Researcher: The target is a PLAT domain-containing protein from Streptomyces: MADNGSARLAAGAVTFVTANEDRDHDTGINISVRTPDGVEAASISVPFGQFKDGTTAGPYPLDVLTETTKDGLSNGTATVTIHPNGDDTWRFDMRLRLRFTDNTHLSVSAENIELNDDRNTTQISLGGPPN

The starting design is an 83-residue minibinder: SREEERVARYRELMRRYGETGDSDLMEEAYFVATGLSDKDAVALFGESVRAHPSEAETLLRILKKAAKSPEIKAEYRRRLAAQ

Predicted complex (target, then binder):
């Protein structure tokens, strides 16, 4: 009863920590949460100007787009895309939490992500192993 | 009362956020707020902005999502645009 695989995605939030470097990063970022079948369950677009050196940005609540279930999101992905202004490398940690109607969470942490204008996208597994 | 317990938990999370700066606490407070009535969520938003004025934009984002009434969501959207 406490773990219900048919529980529906109810809310989500993402937080970013910019690596402790000497500058802010001027980039937009998009997070897209998808099932293994490619259904986009949730997303958020964060505008430029939010990622100051050594600071935490967020939490940013996600837009829930399509009704999905905990089982349906198993082995899904979070696609992280940046839109840097020029040749800017951004190093950051990300934490993503998804809350289901049974009040359980799916939590994903990714550390030491490095993205730039040449490699502006990465995928993070929702069921990935602990770091 | 389930609502009273959620209000108390929200306040505890935000108080600890003020002591630690730990964004996980504000994130959990958002998730608690999704279970609150709009009346309580709006009241706690006001309380939170007074306690954490530098977080006003973040608090608007999370409480806009937590609110259920289209009228309240539209008001918070307008406030966000004015930031």
């Amino acid at each position: 009863m406490a773990d219900n695989g048919s529980a529906r995605l109810a809310a989500g939030a993402v937080t970013f920590v910019t690596a402790n470097e000497d500058r802010d990063h001027d980039t937009g970022i998009n997070i897209s949460v998808r099932t293994p079948d490619g259904v986009e369950a949730a997303s958020i677009s964060v505008p430029f100007g939010q990622f100051k050196d050594g600071t935490t940005a967020g939490p940013y609540p996600l837009d829930v787009l399509t009704e999905t279930t905990k089982d349906g999101l198993s082995n899904g992905t979070a696609t992280v895309t940046i839109h840097p202004n020029g040749d800017d490398t951004w190093r950051f940690d990300m934490r993503l939490r998804l809350r289901f109607t049974d009040n359980t969470h799916l939590s994903v942490s990714a550390e030491n992500i490095e993205l730039n204008d040449d490699r502006n996208t990465t995928q993070i597994s929702l069921g990935g192993p602990p770091n | 009362s389930r609502e009273e317990e959620r209000v108390a938990r929200y306040r505890e999370l935000m108080r600890r956020y003020g002591e630690t700066g730990d964004s996980d606490l504000m994130e959990e407070a958002y998730f608690v707020a999704t279970g609150l009535s709009d009346k309580d969520a709006v009241a706690l938003f006001g309380e939170s902005v007074r306690a954490h004025p530098s977080e006003a934009e973040t608090l608007l984002r999370i409480l806009k999502k937590a609110a259920k009434s289209p009228e309240i969501k539209a008001e918070y959207r307008r406030r966000l645009a004015a930031q």

How does it sit on the target?

Modeller: All structures and outcomes here are computed predictions, not assay measurements. On binder helix 2, D24 forms a salt bridge with target R95, while E27 and E28 pair with target R97. E27 also hydrogen-bonds to target T15 and lies against A13 and P59. Binder M26 meets target P59, Y30 covers target A13 and P61, and F31 nestles among target A11, G12, R97, R99 and H105. From helix 4, binder R61, I62 and K65 gather around P61 in a target loop, with R61 also reaching target Y60 and K65 pairing with target D63.

Researcher: Up, down, or flat: binding after D24→I with E27→R?

Modeller: Sharply down, in the prediction. Both acids pair with target arginines, and without them the mutant has no reliable pose. Placing an arginine near target R97 may add repulsion, but the two effects cannot be separated.

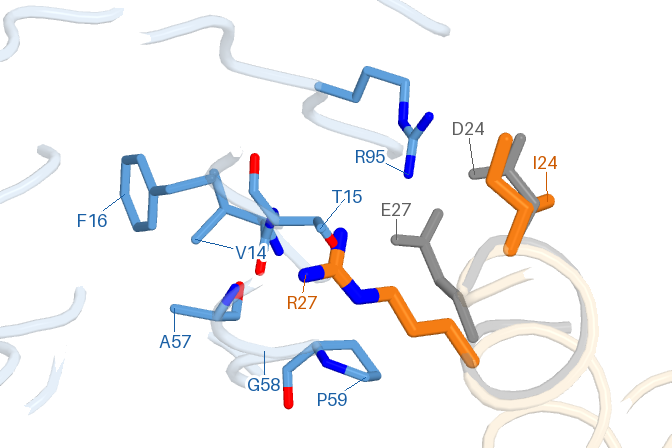
D24→I and E27→R overlaid on the earlier pose near target T15, P59 and R95, with old side chains gray, new ones orange and target residues blue. Throughout, dashed lines are the polar contacts of just the one model drawn; only those that persist from model to model count as bonds in the text.

Researcher: Should E27→L alone be considered a gain-of-binding mutant?

Modeller: No, it is predicted to lose binding. Leucine cannot make glutamate's polar links to target T15 and R97, and no clear placement emerges. Whether lost charge or leucine's shape is responsible remains open.

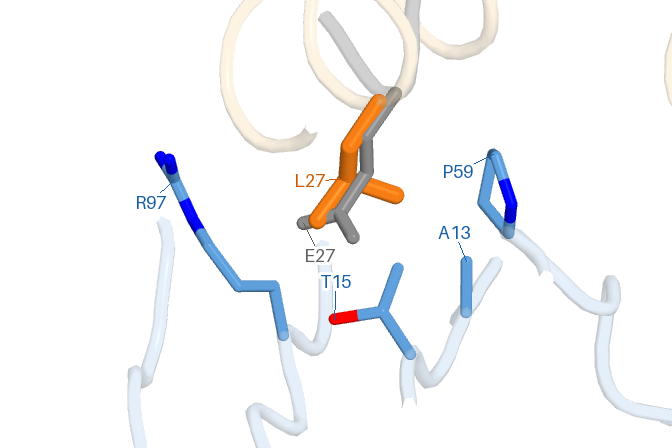
E27→L beside target A13, T15, P59 and R97.

Researcher: Would T58→D strengthen how the binder grips the target?

Modeller: No, the modelled grip weakens. Binder T58 only grazes target G58 and P59, and with aspartate the pose is uncertain. A charge may be unwelcome beside that uncharged stretch of loop.

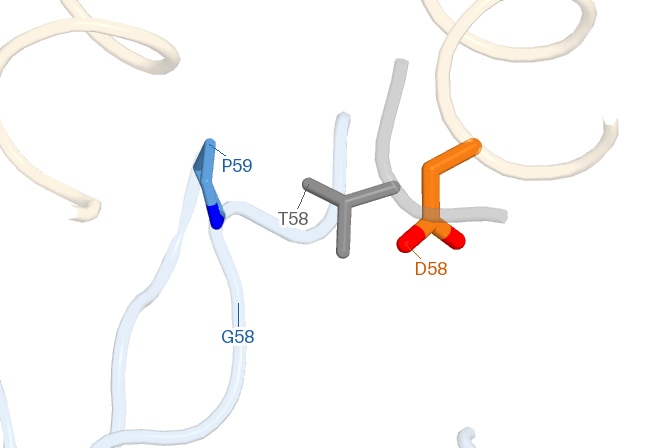
T58→D near target G58 and P59.

Researcher: Is binding up, down, or flat after I62→L?

Modeller: Predicted binding is up by a large margin. Isoleucine rests on target P61, whereas leucine reaches both P59 and P61. Moving the branch farther from the backbone probably fits these proline rings better, and leucine also tends to suit helices. This mutant becomes the working design.

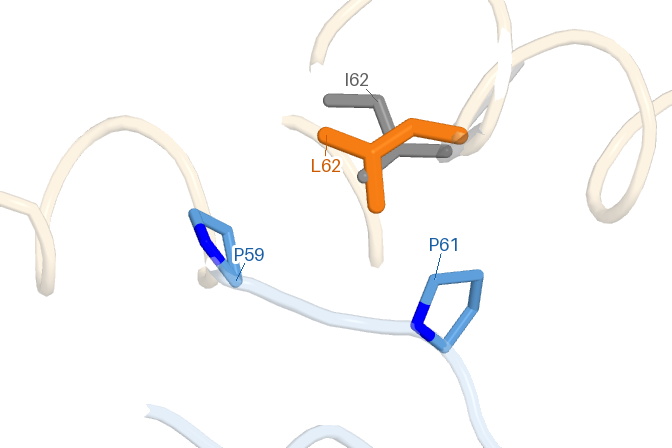
I62→L with target P59 and P61.

Researcher: On that background, does E28→D count as a gain?

Modeller: No, it loses predicted binding. Both acids form the salt bridge to target R97, so the contacts don't explain the loss. Aspartate's shorter reach or lower helix preference could matter.

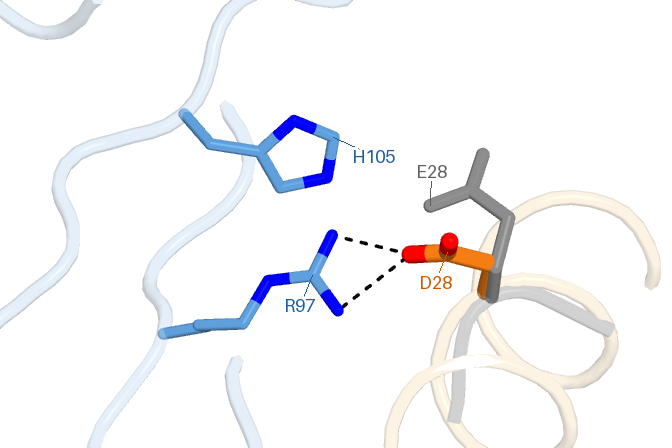
E28→D near target R97 and H105.

Researcher: Would R61→L tighten the grip?

Modeller: No, it is expected to loosen it. In the working design, binder R61 only brushes target P61, and leucine makes fuller contact. That packing apparently fails to make up for losing a charged, water-friendly side chain.

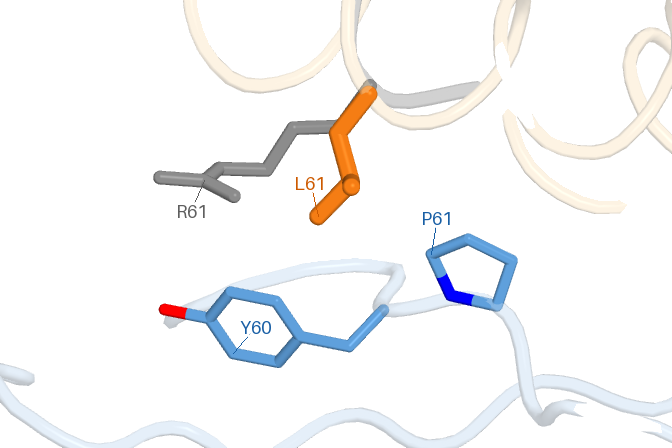
R61→L beside target Y60 and P61.

Researcher: Up, down, or flat for K65→Y?

Modeller: Down, as computed. Tyrosine stays against target P61 but trades the salt bridge with D63 for packing and a hydrogen bond, while binder R61 settles onto target P61. The charge pair seems worth more than these additions.

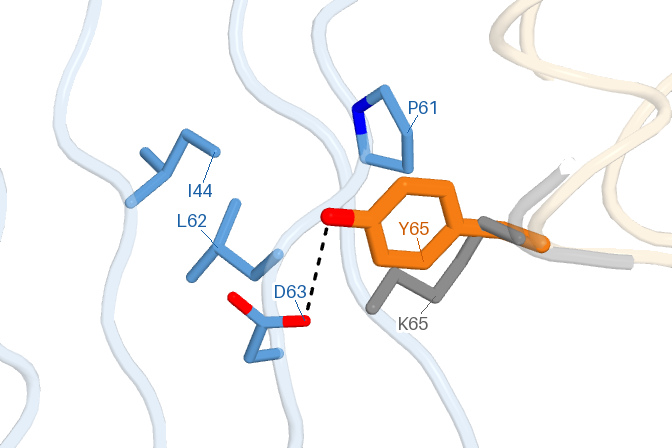
K65→Y among target I44, P61, L62 and D63.

Researcher: Is V32→Y a gain-of-binding substitution?

Modeller: No, predicted binding falls. Neither side chain at this helix 2 position keeps a steady hold on the target. Binder R61 again gains contact with target P61, which leaves the decline unexplained.

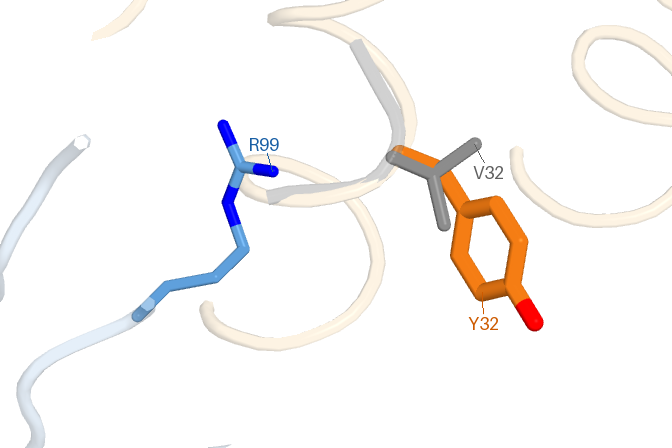
V32→Y with target R99.

Researcher: Would E28→V strengthen the hold?

Modeller: No, it greatly weakens the predicted hold. Valine cannot form the salt bridge to target R97, and the binder can no longer be placed with confidence. That suggests the pairing helps to position helix 2.

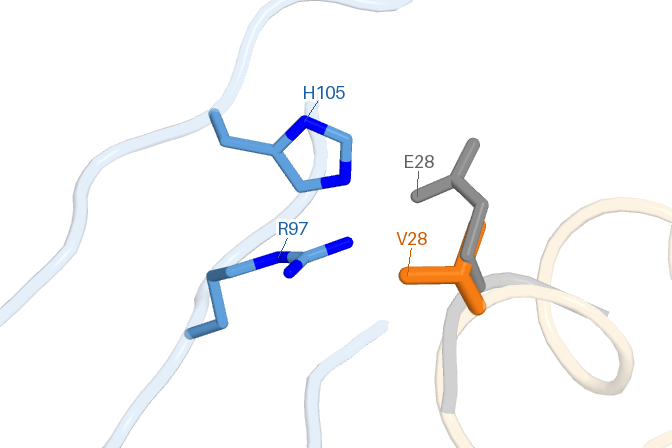
E28→V laid onto the earlier pose, near target R97 and H105.

Researcher: Which way does binding go after D24→Q?

Modeller: It is about flat in the prediction. Glutamine lies against target R95 in place of the salt bridge, so this particular charge appears replaceable. The working design keeps D24.

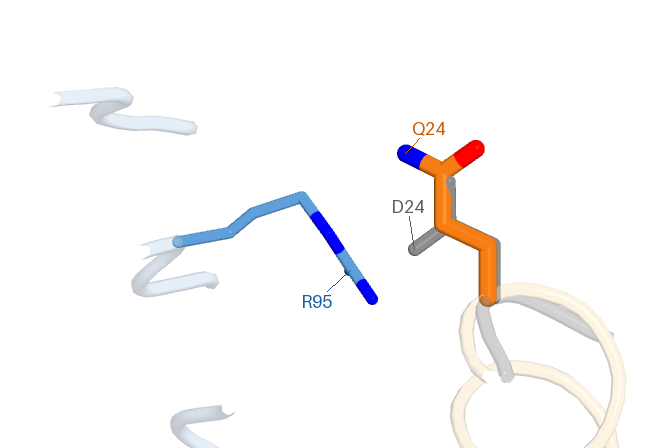
D24→Q beside target R95.

Researcher: Should R61→Y be considered a gain?

Modeller: No, the computed loss is large. Tyrosine spreads over target I44, Y60 and P61, where arginine just skims P61. As with leucine here, added contact accompanies a poorer result, so the contacts alone don't account for it.

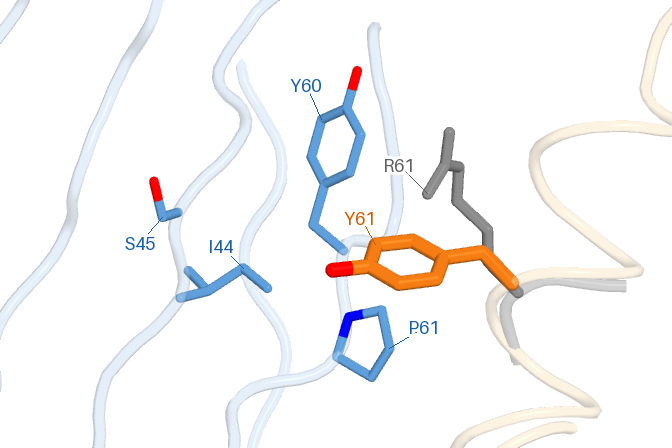
R61→Y among target I44, S45, Y60 and P61.

Researcher: Would M26→Y improve the grip?

Modeller: No, the predicted grip is far weaker. Methionine lies against target P59, while the tyrosine mutant has no dependable pose. A rigid ring may not fit where the flexible chain does.

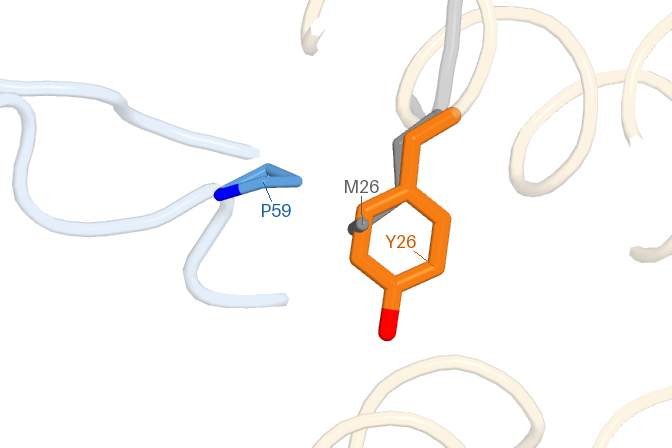
M26→Y next to target P59.

Researcher: Up, down, or flat with L62→F?

Modeller: Steeply down, as modelled. Leucine's fit against target P59 and P61 gives way to an uncertain placement. Phenylalanine is also hydrophobic, so size or shape is the likely problem.

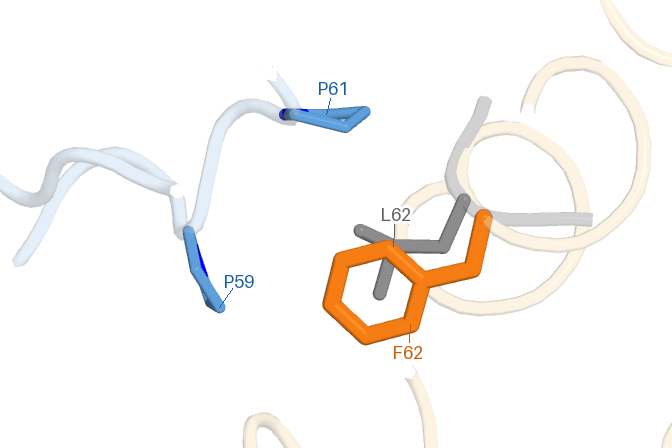
L62→F with target P59 and P61.

Researcher: Do F31→V and T58→L together gain binding?

Modeller: No, they are predicted to lose a great deal. The mutant has no convincing pose. Valine probably cannot fill F31's place between target A11, G12, R97, R99 and H105, but leucine replacing T58 at the edge of target G58 and P59 could also contribute.

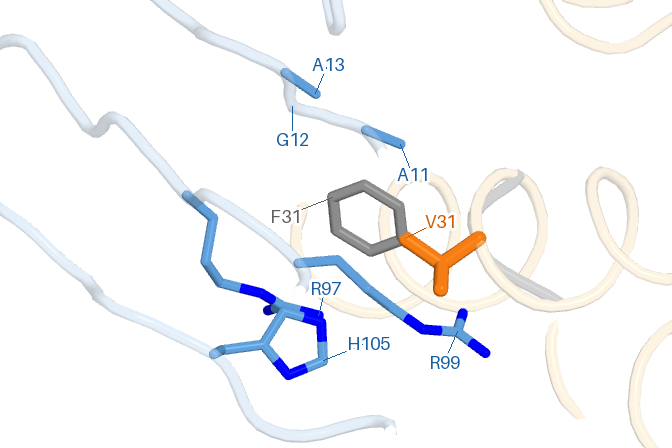
F31→V overlaid on the earlier pose, among target A11, G12, A13, R97, R99 and H105.

Researcher: Would T20→S with M26→L strengthen the grip?

Modeller: No, the computed grip weakens. Binder position 20, on helix 1, makes no lasting target contact either way, and leucine meets target P59 as methionine does. The contacts offer no explanation, and either substitution could be responsible.

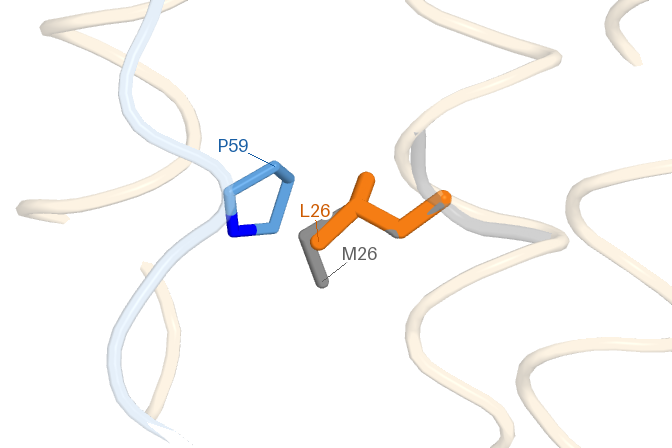
M26→L next to target P59.

Researcher: And M26→E: up, down, or flat?

Modeller: Far down, by prediction. Methionine's contact with target P59 is replaced by no settled arrangement. Burying a charge against a proline ring would plausibly be costly.

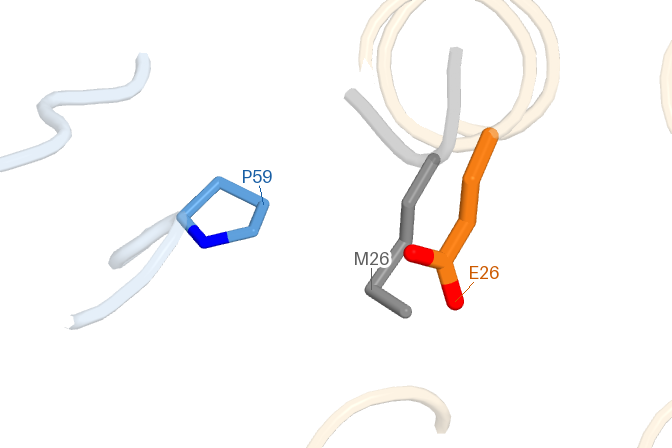
M26→E next to target P59.

Researcher: Does E28→F qualify as a gain of binding?

Modeller: No, it brings a large predicted loss. The acid that pairs with target R97 is gone, and the pose is doubtful. Valine and phenylalanine both fare worse than aspartate, which points to a need for negative charge here.

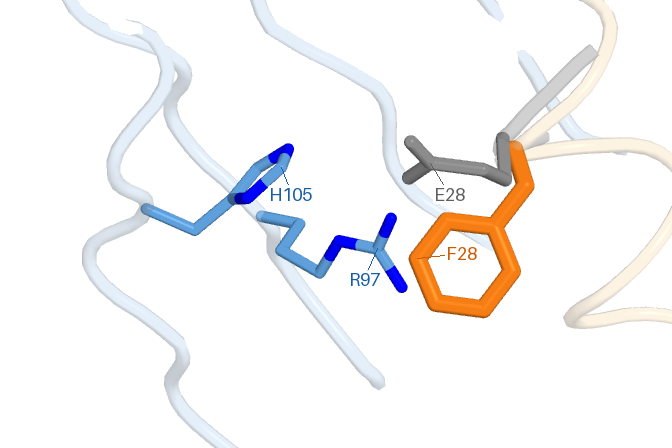
E28→F laid onto the earlier pose, near target R97 and H105.

Researcher: Would L63→F with R77→E strengthen the hold?

Modeller: Yes, predicted binding strengthens. Neither binder position, on helices 4 and 5 respectively, steadily touches the target before or after. Binder R61 gains packing against target P61, but that also happens in weaker mutants. The benefit may be indirect, through the binder's own fold, and neither substitution can take sole credit. Both enter the working design.

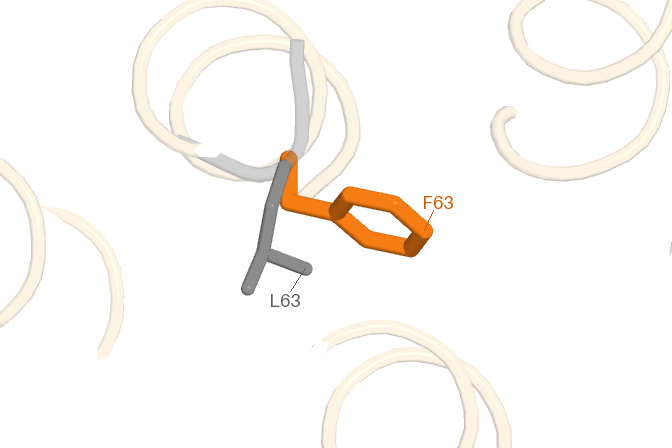
L63→F, with no target residue close enough to be drawn.

Researcher: Up, down, or flat: binding after E27→V?

Modeller: Up, in the prediction, and the working design takes it on. Valine gives up the salt bridge to target R97 but still lies against A13, P59 and R97. Binder D24 also gains packing with target R95, and binder T58 with target P59. A compact nonpolar group may let the surfaces settle closer. Leucine's loss here comes in the starting design, where E27 still hydrogen-bonds to target T15, so either shape or background could explain the difference.

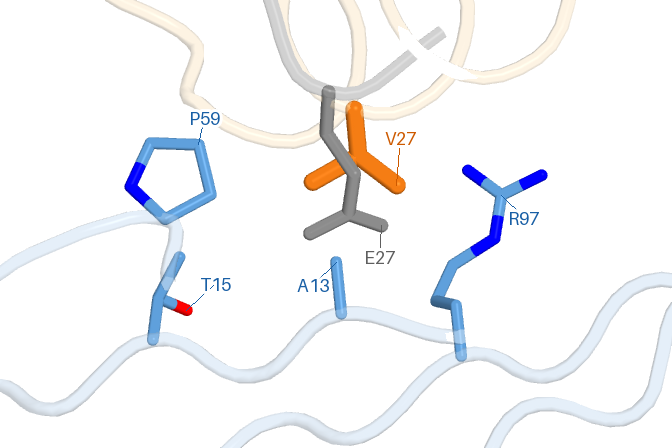
E27→V beside target A13, T15, P59 and R97.

Researcher: Which design ranks best overall?

Modeller: The one carrying E27→V, I62→L, L63→F and R77→E. It is predicted to bind far better than the start, with a confidently modelled interface. Its sequence is: SREEERVARYRELMRRYGETGDSDLMVEAYFVATGLSDKDAVALFGESVRAHPSEAETLLRLFKKAAKSPEIKAEYERRLAAQ

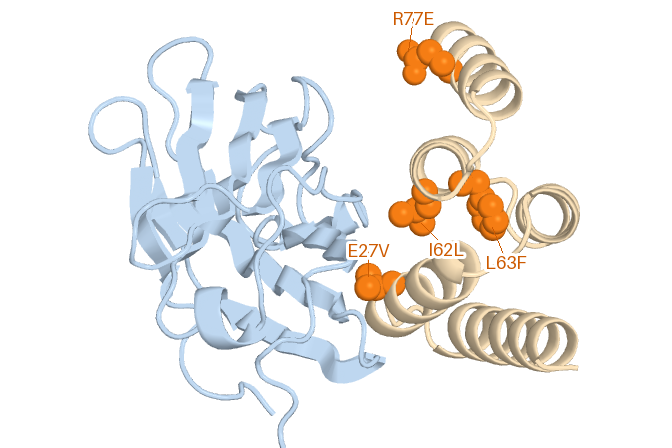
The whole final complex, with the target pale blue, the binder pale orange and side chains that differ from the start as orange spheres.

Researcher: What does this target want from a binder?

Modeller: The predictions favor closely fitted nonpolar side chains around target P59 and P61: methionine at binder position 26, leucine at 62 and, in the final background, valine at 27. Binder Y30 and F31 cover the neighboring strands and T34 hydrogen-bonds to target R99, though no mutant isolates their contributions.

Around that patch, they favor binder E28 facing target R97, binder K65 facing target D63, and arginine at binder position 61. Not every salt bridge is needed, since position 24 accepts glutamine and 27 can do without its acid.

They disfavor aromatic rings at binder positions 26, 61, 62 and 65, acids at 26 and 58 beside the target loop, and nonpolar replacements for E28. Fit and well-placed charge appear to matter more than extra contact.